Reading an antibody interface with a bacterial XRE family transcriptional regulator

Target sequence: MSKPNPIPIRLKEARKRANMTQKELGIRIGMDQSSASSRMNHYEKDRHTPDVQTLQRMADELGVPLNYFFCENTESAELACLISRLSTEEKQKLIEQLNK

Starting antibody Fv: VH: EVQLVQSGAEVKKPGESLKISCKGSGYGFTPIGMGWVRQMPGKGLEWMGIIYLGSSITRYSPSFQGQVTISADKSITTAYLQWSSLKASDTAMYYCARLEFGLVPLEMHWGQGTLVTVSS VL: DIVMTQTPLSSPVTLGQPASISCRSSQSLLNEDGDNKLYWLQQRPGQPPRLLIYEASNRLSGVPDRFSGSGAGTDFTLKISRVEAEDVGVYYCMQMLGTHWTFGGGTKVEIK

The two are predicted to dock like this:
């Protein structure tokens, strides 16, 4: 069948590693305090899929690049985070190395 | 890897304003947050507050709410701690602590400290 | 705010002997994901603090295995199995369960 939606798994993973509750993350991306916990839980349970603007706000709060949420496996997700930490110069050097 | 550089030591008089900084370097992404911690001479650590760099939301310790202003310039990955009117009791070492998403749950990196001396 | 109580305040130790530091919180530090949000910091003389142990019992890379953390809920312990000269400093427990951080009062480890 189709591949599972990676967003719920990546969201929970990043939120836990960033030391945030579902409620706190929801509040920080602009959700009302009374509904933040339930709305964030719906994202982690794959009951609703956040739009790209919401994913970007979550990425900024969690300190991960936007593409992290779309990584199919742990290795790709870790690579996305590691590459995002590189300076522009370091990325350019890596691109040159991989193109040899 | 992560280098947090705080602005240099300050010697001030009561009533003067002050803004100290904490700048990160060597990274191409926004950290989760930048916290500030006070250590009075010979005393322990006291959390002052934090700014979350995604939302720009600040959280203050009740003891420091209204006493200082925490702000950031995301374009240069710099956080600030600011007093409008210093008191002698503000004499202390001030550390910044940068929270980052990491390979382990929550990475934390500390600046070298900024000594602020307030005396007449 | 969550109050963190640390004992002892001072721990003079003979080189090579163990040290044990207790930290007690005013409420459980267990979060919704089942993790204890208790951290141990080391501050060597003249230096900024450094994280040693995250989530009660996990050593950071590069932290010697003579450091161990244990405990859950409200009661936590940091042990140094054989104190070395470089271990001199002040140790703090720290909670990050909610949005506010709080620190224990600190425990000074020194060589007698």
């Amino acid at each position: 069948m189709s591949k599972p939606n990676p967003i719920p798994i990546r969201l929970k993973e990043a939120r836990k590693r960033a030391n945030m509750t579902q409620k706190e993350l929801g509040i920080r991306i602009g959700m009302d305090q009374s509904s933040a916990s339930s709305r964030m839980n719906h994202y982690e349970k794959d009951r609703h899929t956040p739009d790209v603007q919401t994913l970007q706000r979550m990425a900024d709060e969690l300190g991960v690049p936007l593409n992290y949420f779309f990584c199919e496996n742990t290795e790709s997700a870790e690579l996305a985070c590691l590459i995002s930490r590189l300076s522009t110069e370091e990325k350019q050097k890596l691109i040159e190395q991989l193109n040899k | 890897e992560v280098q947090l550089v705080q602005s240099g030591a300050e010697v001030k008089k009561p009533g003067e304003s002050l803004k100290i900084s904490c700048k990160g370097s060597g990274y191409g992404f926004t950290p989760i947050g930048m916290g500030w911690v006070r250590q009075m001479p010979g005393k322990g650590l006291e959390w002052m507050g934090i700014i979350y760099l995604g939302s720009s939301i600040t959280r203050y310790s009740p003891s420091f709410q209204g006493q200082v202003t925490i702000s950031a310039d995301k374009s240069i990955t710099t956080a600030y701690l600011q007093w409008s009117s210093l008191k002698a009791s503000d004499t202390a070492m001030y550390y910044c602590a940068r929270l980052e998403f990491g390979l382990v749950p929550l990475e934390m990196h500390w600046g070298q400290g900024t000594l602020v001396t307030v005396s007449s | 705010d969550i109050v963190m109580t640390q004992t002892p305040l001072s721990s003079p130790v003979t080189l090579g002997q163990p040290a044990s530091i207790s930290c007690r919180s005013s409420q459980s530090l267990l979060n919704e994901d089942g993790d204890n949000k208790l951290y141990w910091l080391q501050q060597r003389p003249g230096q900024p603090p450094r994280l040693l142990i995250y989530e009660a019992s996990n050593r950071l890379s590069g932290v010697p295995d003579r450091f161990s953390g244990s405990g859950a809920g409200t009661d936590f312990t940091l042990k140094i199995s054989r104190v070395e000269a470089e271990d001199v400093g002040v140790y703090y427990c720290m909670q990050m369960l909610g949005t506010h951080w709080t620190f224990g009062g600190g425990t000074k480890v020194e060589i007698k």

The site is largely helical and rich in charged residues. The antibody's light chain meets target R15, K16 and the loop around N19, while its heavy chain reaches target R17, A18, E24, R28, E61, E78 and R85. Numbering runs sequentially along each chain. All structures and effects described here come from computation, and none has been checked in the laboratory. Each mutant is compared with the parent, the best design so far.

What does heavy-chain L103D + light-chain D33M do?

Prediction: It ranks far lower, with no reliable pose. In the parent, light-chain D33 forms a salt bridge with target R15 and lies against K16; methionine cannot supply that charge. Heavy-chain L103 rests on target E78, which could repel an aspartate. Either change may be responsible.

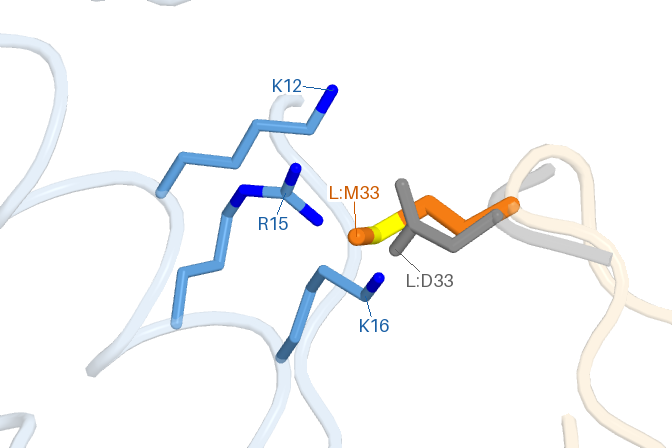
Light-chain D33M, old side chain gray and new orange, with target K12, R15 and K16 in blue. In every panel, a dashed line is a polar contact in that particular model; the discussion ignores those that don't recur across predictions.

How does heavy-chain I57L fare?

Prediction: The change is predicted to be neutral. Both isomers lie against target R28, suggesting that branching matters little at this CDR-H2 position. Heavy-chain L103 gains contacts with target Y68, A77 and C81, but the parent stays.

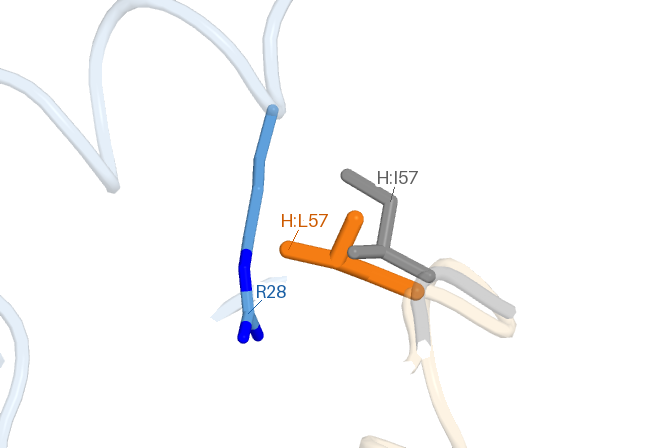
Heavy-chain I57L beside target R28.

What follows from heavy-chain F29L + light-chain E32I?

Prediction: Predicted binding is greatly reduced, and the pose is uncertain. The parent's heavy-chain F29 ring leans on target R85. Light-chain E32 pairs with target R15, touches T21 and hydrogen-bonds to the Q22 backbone; an isoleucine side chain can make neither polar interaction.

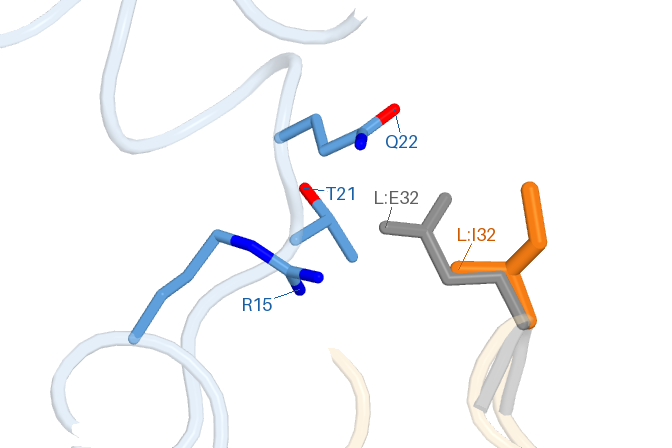
Light-chain E32I with target R15, T21 and Q22.

What about heavy-chain G28P + S55R + light-chain E32V?

Prediction: This mutant ranks lower and cannot be placed with confidence. Heavy-chain G28 only grazes target R85 in the parent, but heavy-chain S55 hydrogen-bonds to target E61. Arginine may be too bulky there, though proline's rigidity or valine's lack of charge could also contribute.

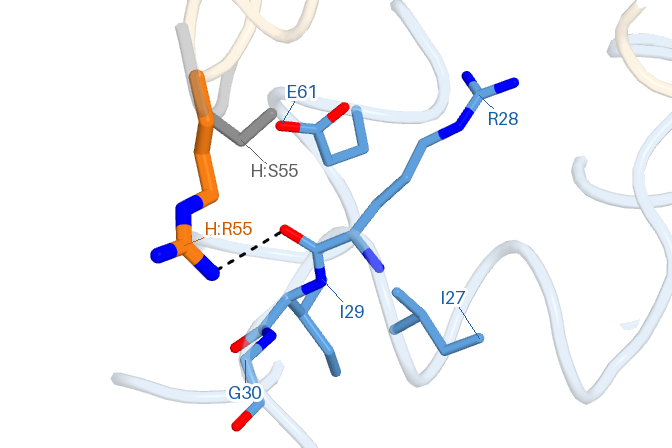
Heavy-chain S55R near target I27, R28 and E61.

Where does heavy-chain I57D + F101L rank?

Prediction: It ranks about level with the parent and is not kept. Heavy-chain L101 retains the contact with target R17 and also touches V64. Heavy-chain D57 gives up target R28 and sits near the like-charged E24. Opposing effects could be cancelling.

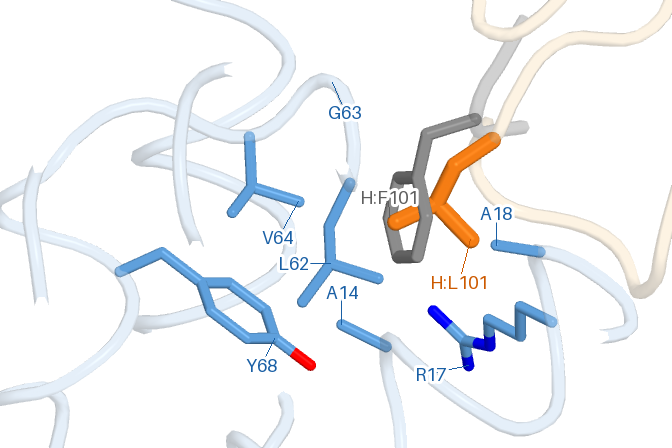
Heavy-chain F101L among target residues including R17, V64 and Y68.

What happens with heavy-chain S55N + P105V + light-chain E32L?

Prediction: The combination is predicted to impair binding, leaving no dependable pose. Heavy-chain P105 has no steady contact to lose, although replacing it could reshape CDR-H3. The other changes replace polar partners of target E61 and R15, so the cause is unresolved.

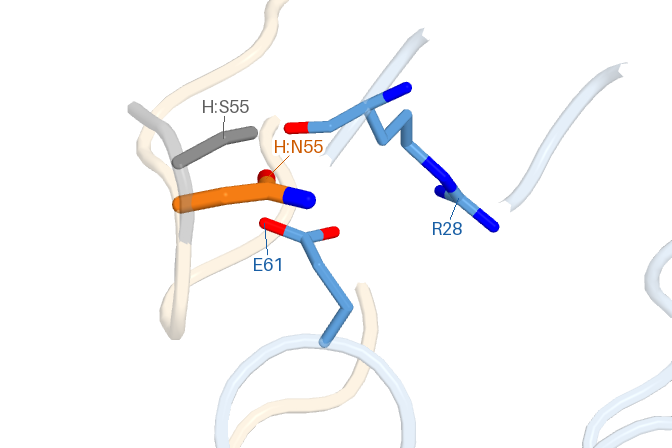
Heavy-chain S55N with target R28 and E61.

Does heavy-chain G28S make a difference?

Prediction: Predicted binding is essentially unchanged, so glycine stays. A glancing contact with target R85 becomes a hydrogen bond from the serine's backbone. An added hydrogen bond need not pay, perhaps because water already satisfies both partners.

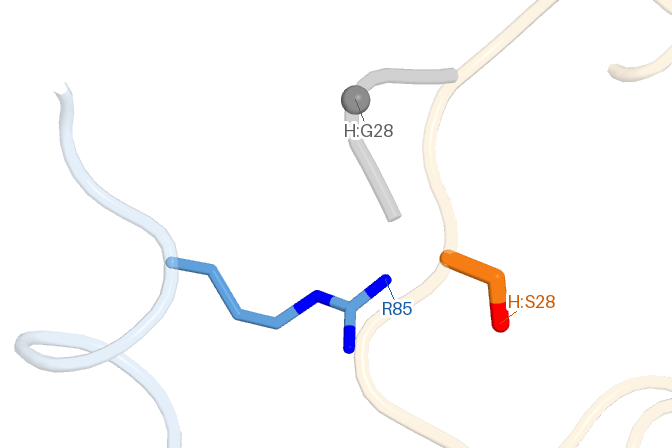
Heavy-chain G28S beside target R85.

How does heavy-chain L53P + P105G + light-chain E32R compare?

Prediction: It ranks about the same and is set aside. Light-chain R32 loses the contacts with target R15, T21 and Q22, suggesting that they are dispensable here. Heavy-chain position 53 still has no steady contact, while heavy-chain G105 brushes target R17 and heavy-chain F101 reaches target Y68.

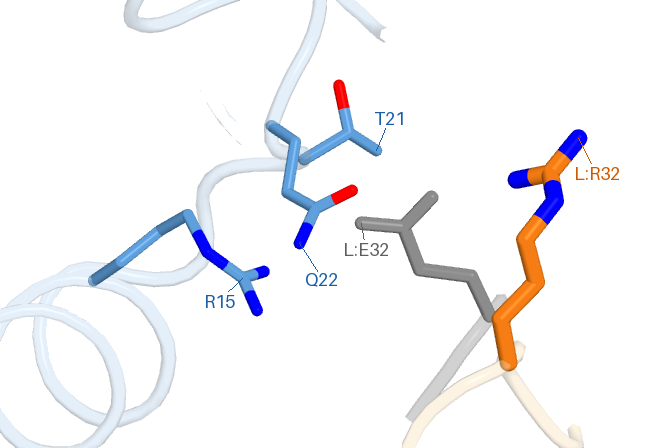
Light-chain E32R with target R15, T21 and Q22.

And heavy-chain G54A + light-chain E32R + T99Y?

Prediction: This set is also predicted to be neutral, and the parent stands. Light-chain R32 again loses glutamate's contacts, and light-chain Y99, like threonine, only skims target E24. Heavy-chain A54 sits more closely against target D60 and E61, and heavy-chain L103 picks up target L82, possibly compensating.

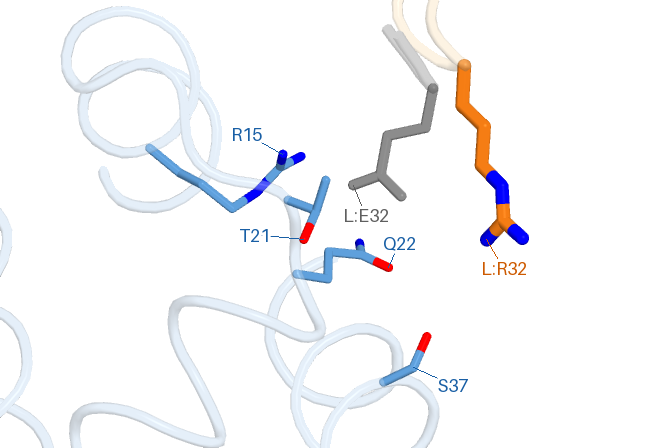
Light-chain E32R near target R15, T21, Q22 and S37.

What is the effect of heavy-chain F29L + E107T?

Prediction: Predicted binding is about unchanged, and neither change is kept. In the heavy chain, L29 lets go of target R85, T30 gains target G63, and position 107 has no steady contact either way. Tolerance of F29L here points tentatively to light-chain E32I, or the pairing, as the source of their earlier drop.

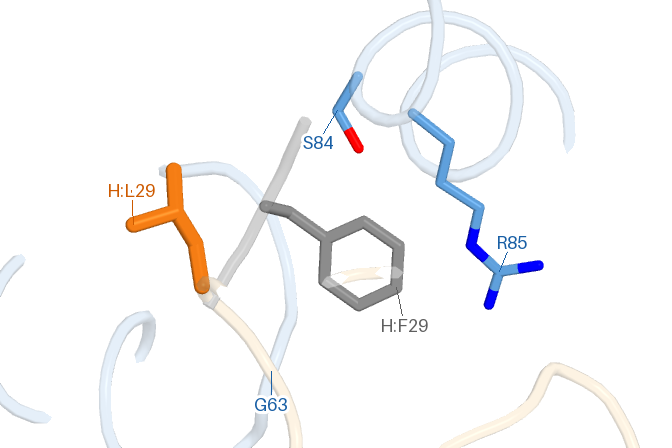
Heavy-chain F29L with target G63, S84 and R85.

What does heavy-chain V104D + P105G do?

Prediction: It ranks higher and becomes the parent. Heavy-chain D104, like valine, makes no steady contact, and G105 only brushes target R17. Elsewhere, heavy-chain F101 and L103 gain target Y68 and L82 respectively, and light-chain M96 settles against target N19. CDR-H3 may be seating better. P105G appeared earlier in a neutral mutant, so the aspartate may matter, but neither change is isolated.

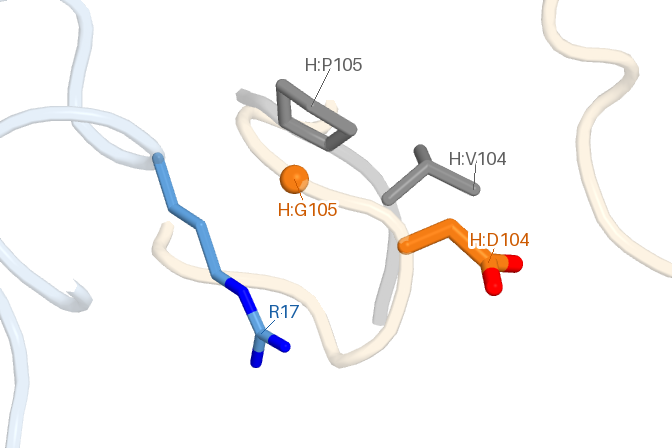
Heavy-chain V104D + P105G with target R17.

How does heavy-chain L53F + G105A + light-chain N36Q fare?

Prediction: Predicted binding is improved, and all three changes carry forward. Heavy-chain position 53 and light-chain position 36 lack steady contacts before and after, and heavy-chain A105 still just grazes target R17. The backbone of heavy-chain L103 now hydrogen-bonds to that arginine, suggesting an indirect effect on loop shape.

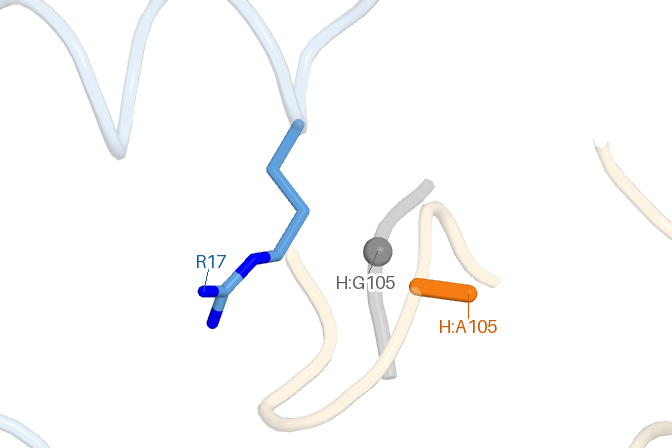
Heavy-chain G105A beside target R17.

What about heavy-chain I32L?

Prediction: This change is predicted to be deleterious. Leucine touches target A18 and L62 just as isoleucine does, yet heavy-chain F101 loses target Y68 and light-chain T99 loses target E24. Isoleucine's shape on this hydrophobic patch may help position the other loops.

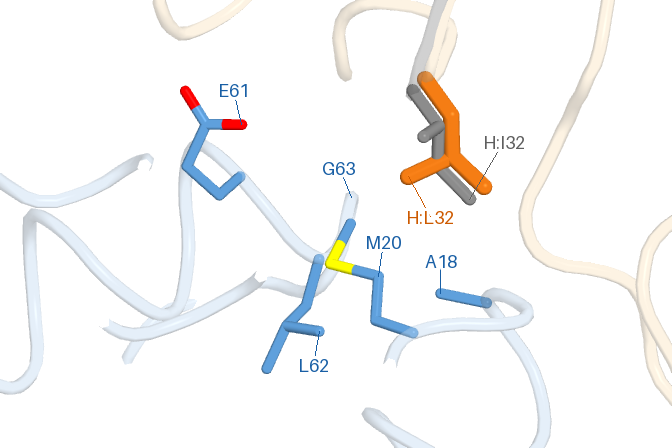
Heavy-chain I32L among target residues including A18, M20 and L62.

Where does heavy-chain F29Y + S55W rank?

Prediction: It ranks far lower, without a trustworthy pose. Tyrosine adds a hydroxyl to the ring that meets target R85, while tryptophan replaces the small serine bonded to target E61. Crowding at the serine's position seems the likelier cause, though the two are not separated.

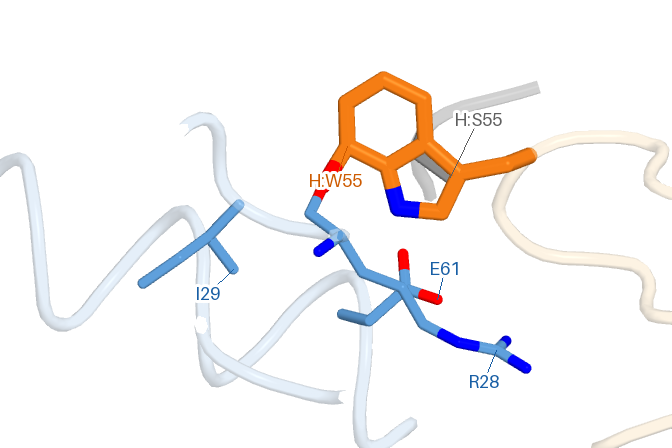
Heavy-chain S55W with target R28, I29 and E61.

What happens with heavy-chain M108F?

Prediction: It is predicted to be beneficial and joins the parent. Neither side chain steadily touches the target, but heavy-chain S55 gains contact with target R28. The ring may adjust packing at the base of CDR-H3; the contacts alone do not explain the gain.

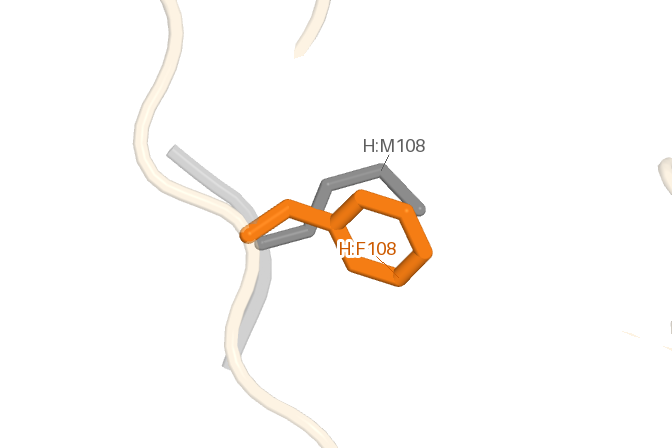
Heavy-chain M108F, with no target residue near enough to draw.

How does heavy-chain G54N + A105L + light-chain D33R compare?

Prediction: Predicted binding is sharply reduced, and no clear pose emerges. Light-chain D33R reverses the charge facing target R15 and K16, plausibly turning attraction into repulsion. The heavy-chain changes add bulk where small residues skim target D60, E61 and R17, which may also hurt.

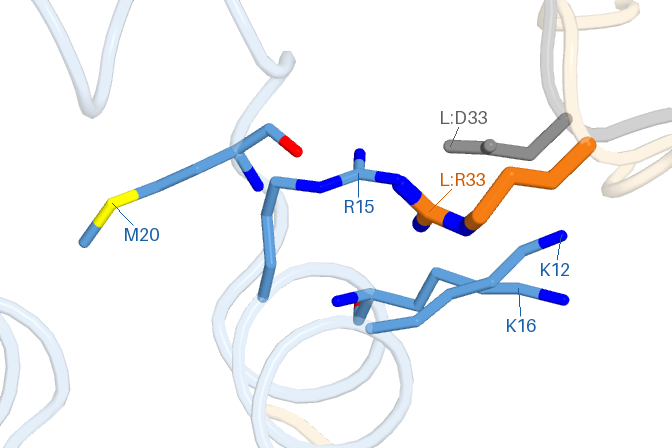
Light-chain D33R with target K12, R15, K16 and M20.

The best design carries heavy-chain L53F + V104D + P105A + M108F + light-chain N36Q. It ranks far higher than the start and has a confidently predicted interface.

Its sequence: VH: EVQLVQSGAEVKKPGESLKISCKGSGYGFTPIGMGWVRQMPGKGLEWMGIIYFGSSITRYSPSFQGQVTISADKSITTAYLQWSSLKASDTAMYYCARLEFGLDALEFHWGQGTLVTVSS VL: DIVMTQTPLSSPVTLGQPASISCRSSQSLLNEDGDQKLYWLQQRPGQPPRLLIYEASNRLSGVPDRFSGSGAGTDFTLKISRVEAEDVGVYYCMQMLGTHWTFGGGTKVEIK

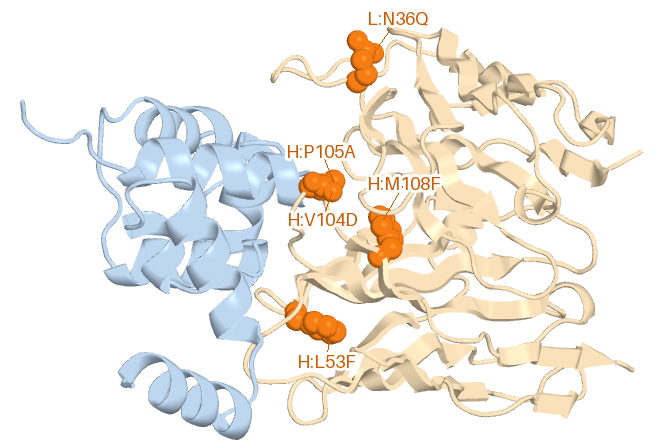
The whole complex, target pale blue and binder pale orange, with side chains that differ from the start as orange spheres.

Against this target, the predictions favor hydrophobic packing supported by matched polar contacts. Heavy-chain F101 nestles among target A14, R17, G63, V64, Y68 and C81, though leucine may also serve. Heavy-chain L103 rests on target E78, and the backbones of heavy-chain L103 and L106 hold target R17. Over target A18 and L62, heavy-chain position 32 prefers isoleucine to leucine.

Around this core, light-chain D33 and D35 pair with target R15 and K16, and heavy-chain R59 and E107 with target E24 and R85. Light-chain K37 and M96 hydrogen-bond to target N19. Heavy-chain Y52, S55 and I57 surround target R28, with the small serine also bonding to target E61.

The predictions argue against removing the acid at light-chain 33, enlarging heavy-chain S55, or making light-chain 32 hydrophobic, although each warning rests on combined changes. They favor keeping the direct contacts and tuning the residues behind them, especially in CDR-H3, since every retained change lies at a position with little or no target contact.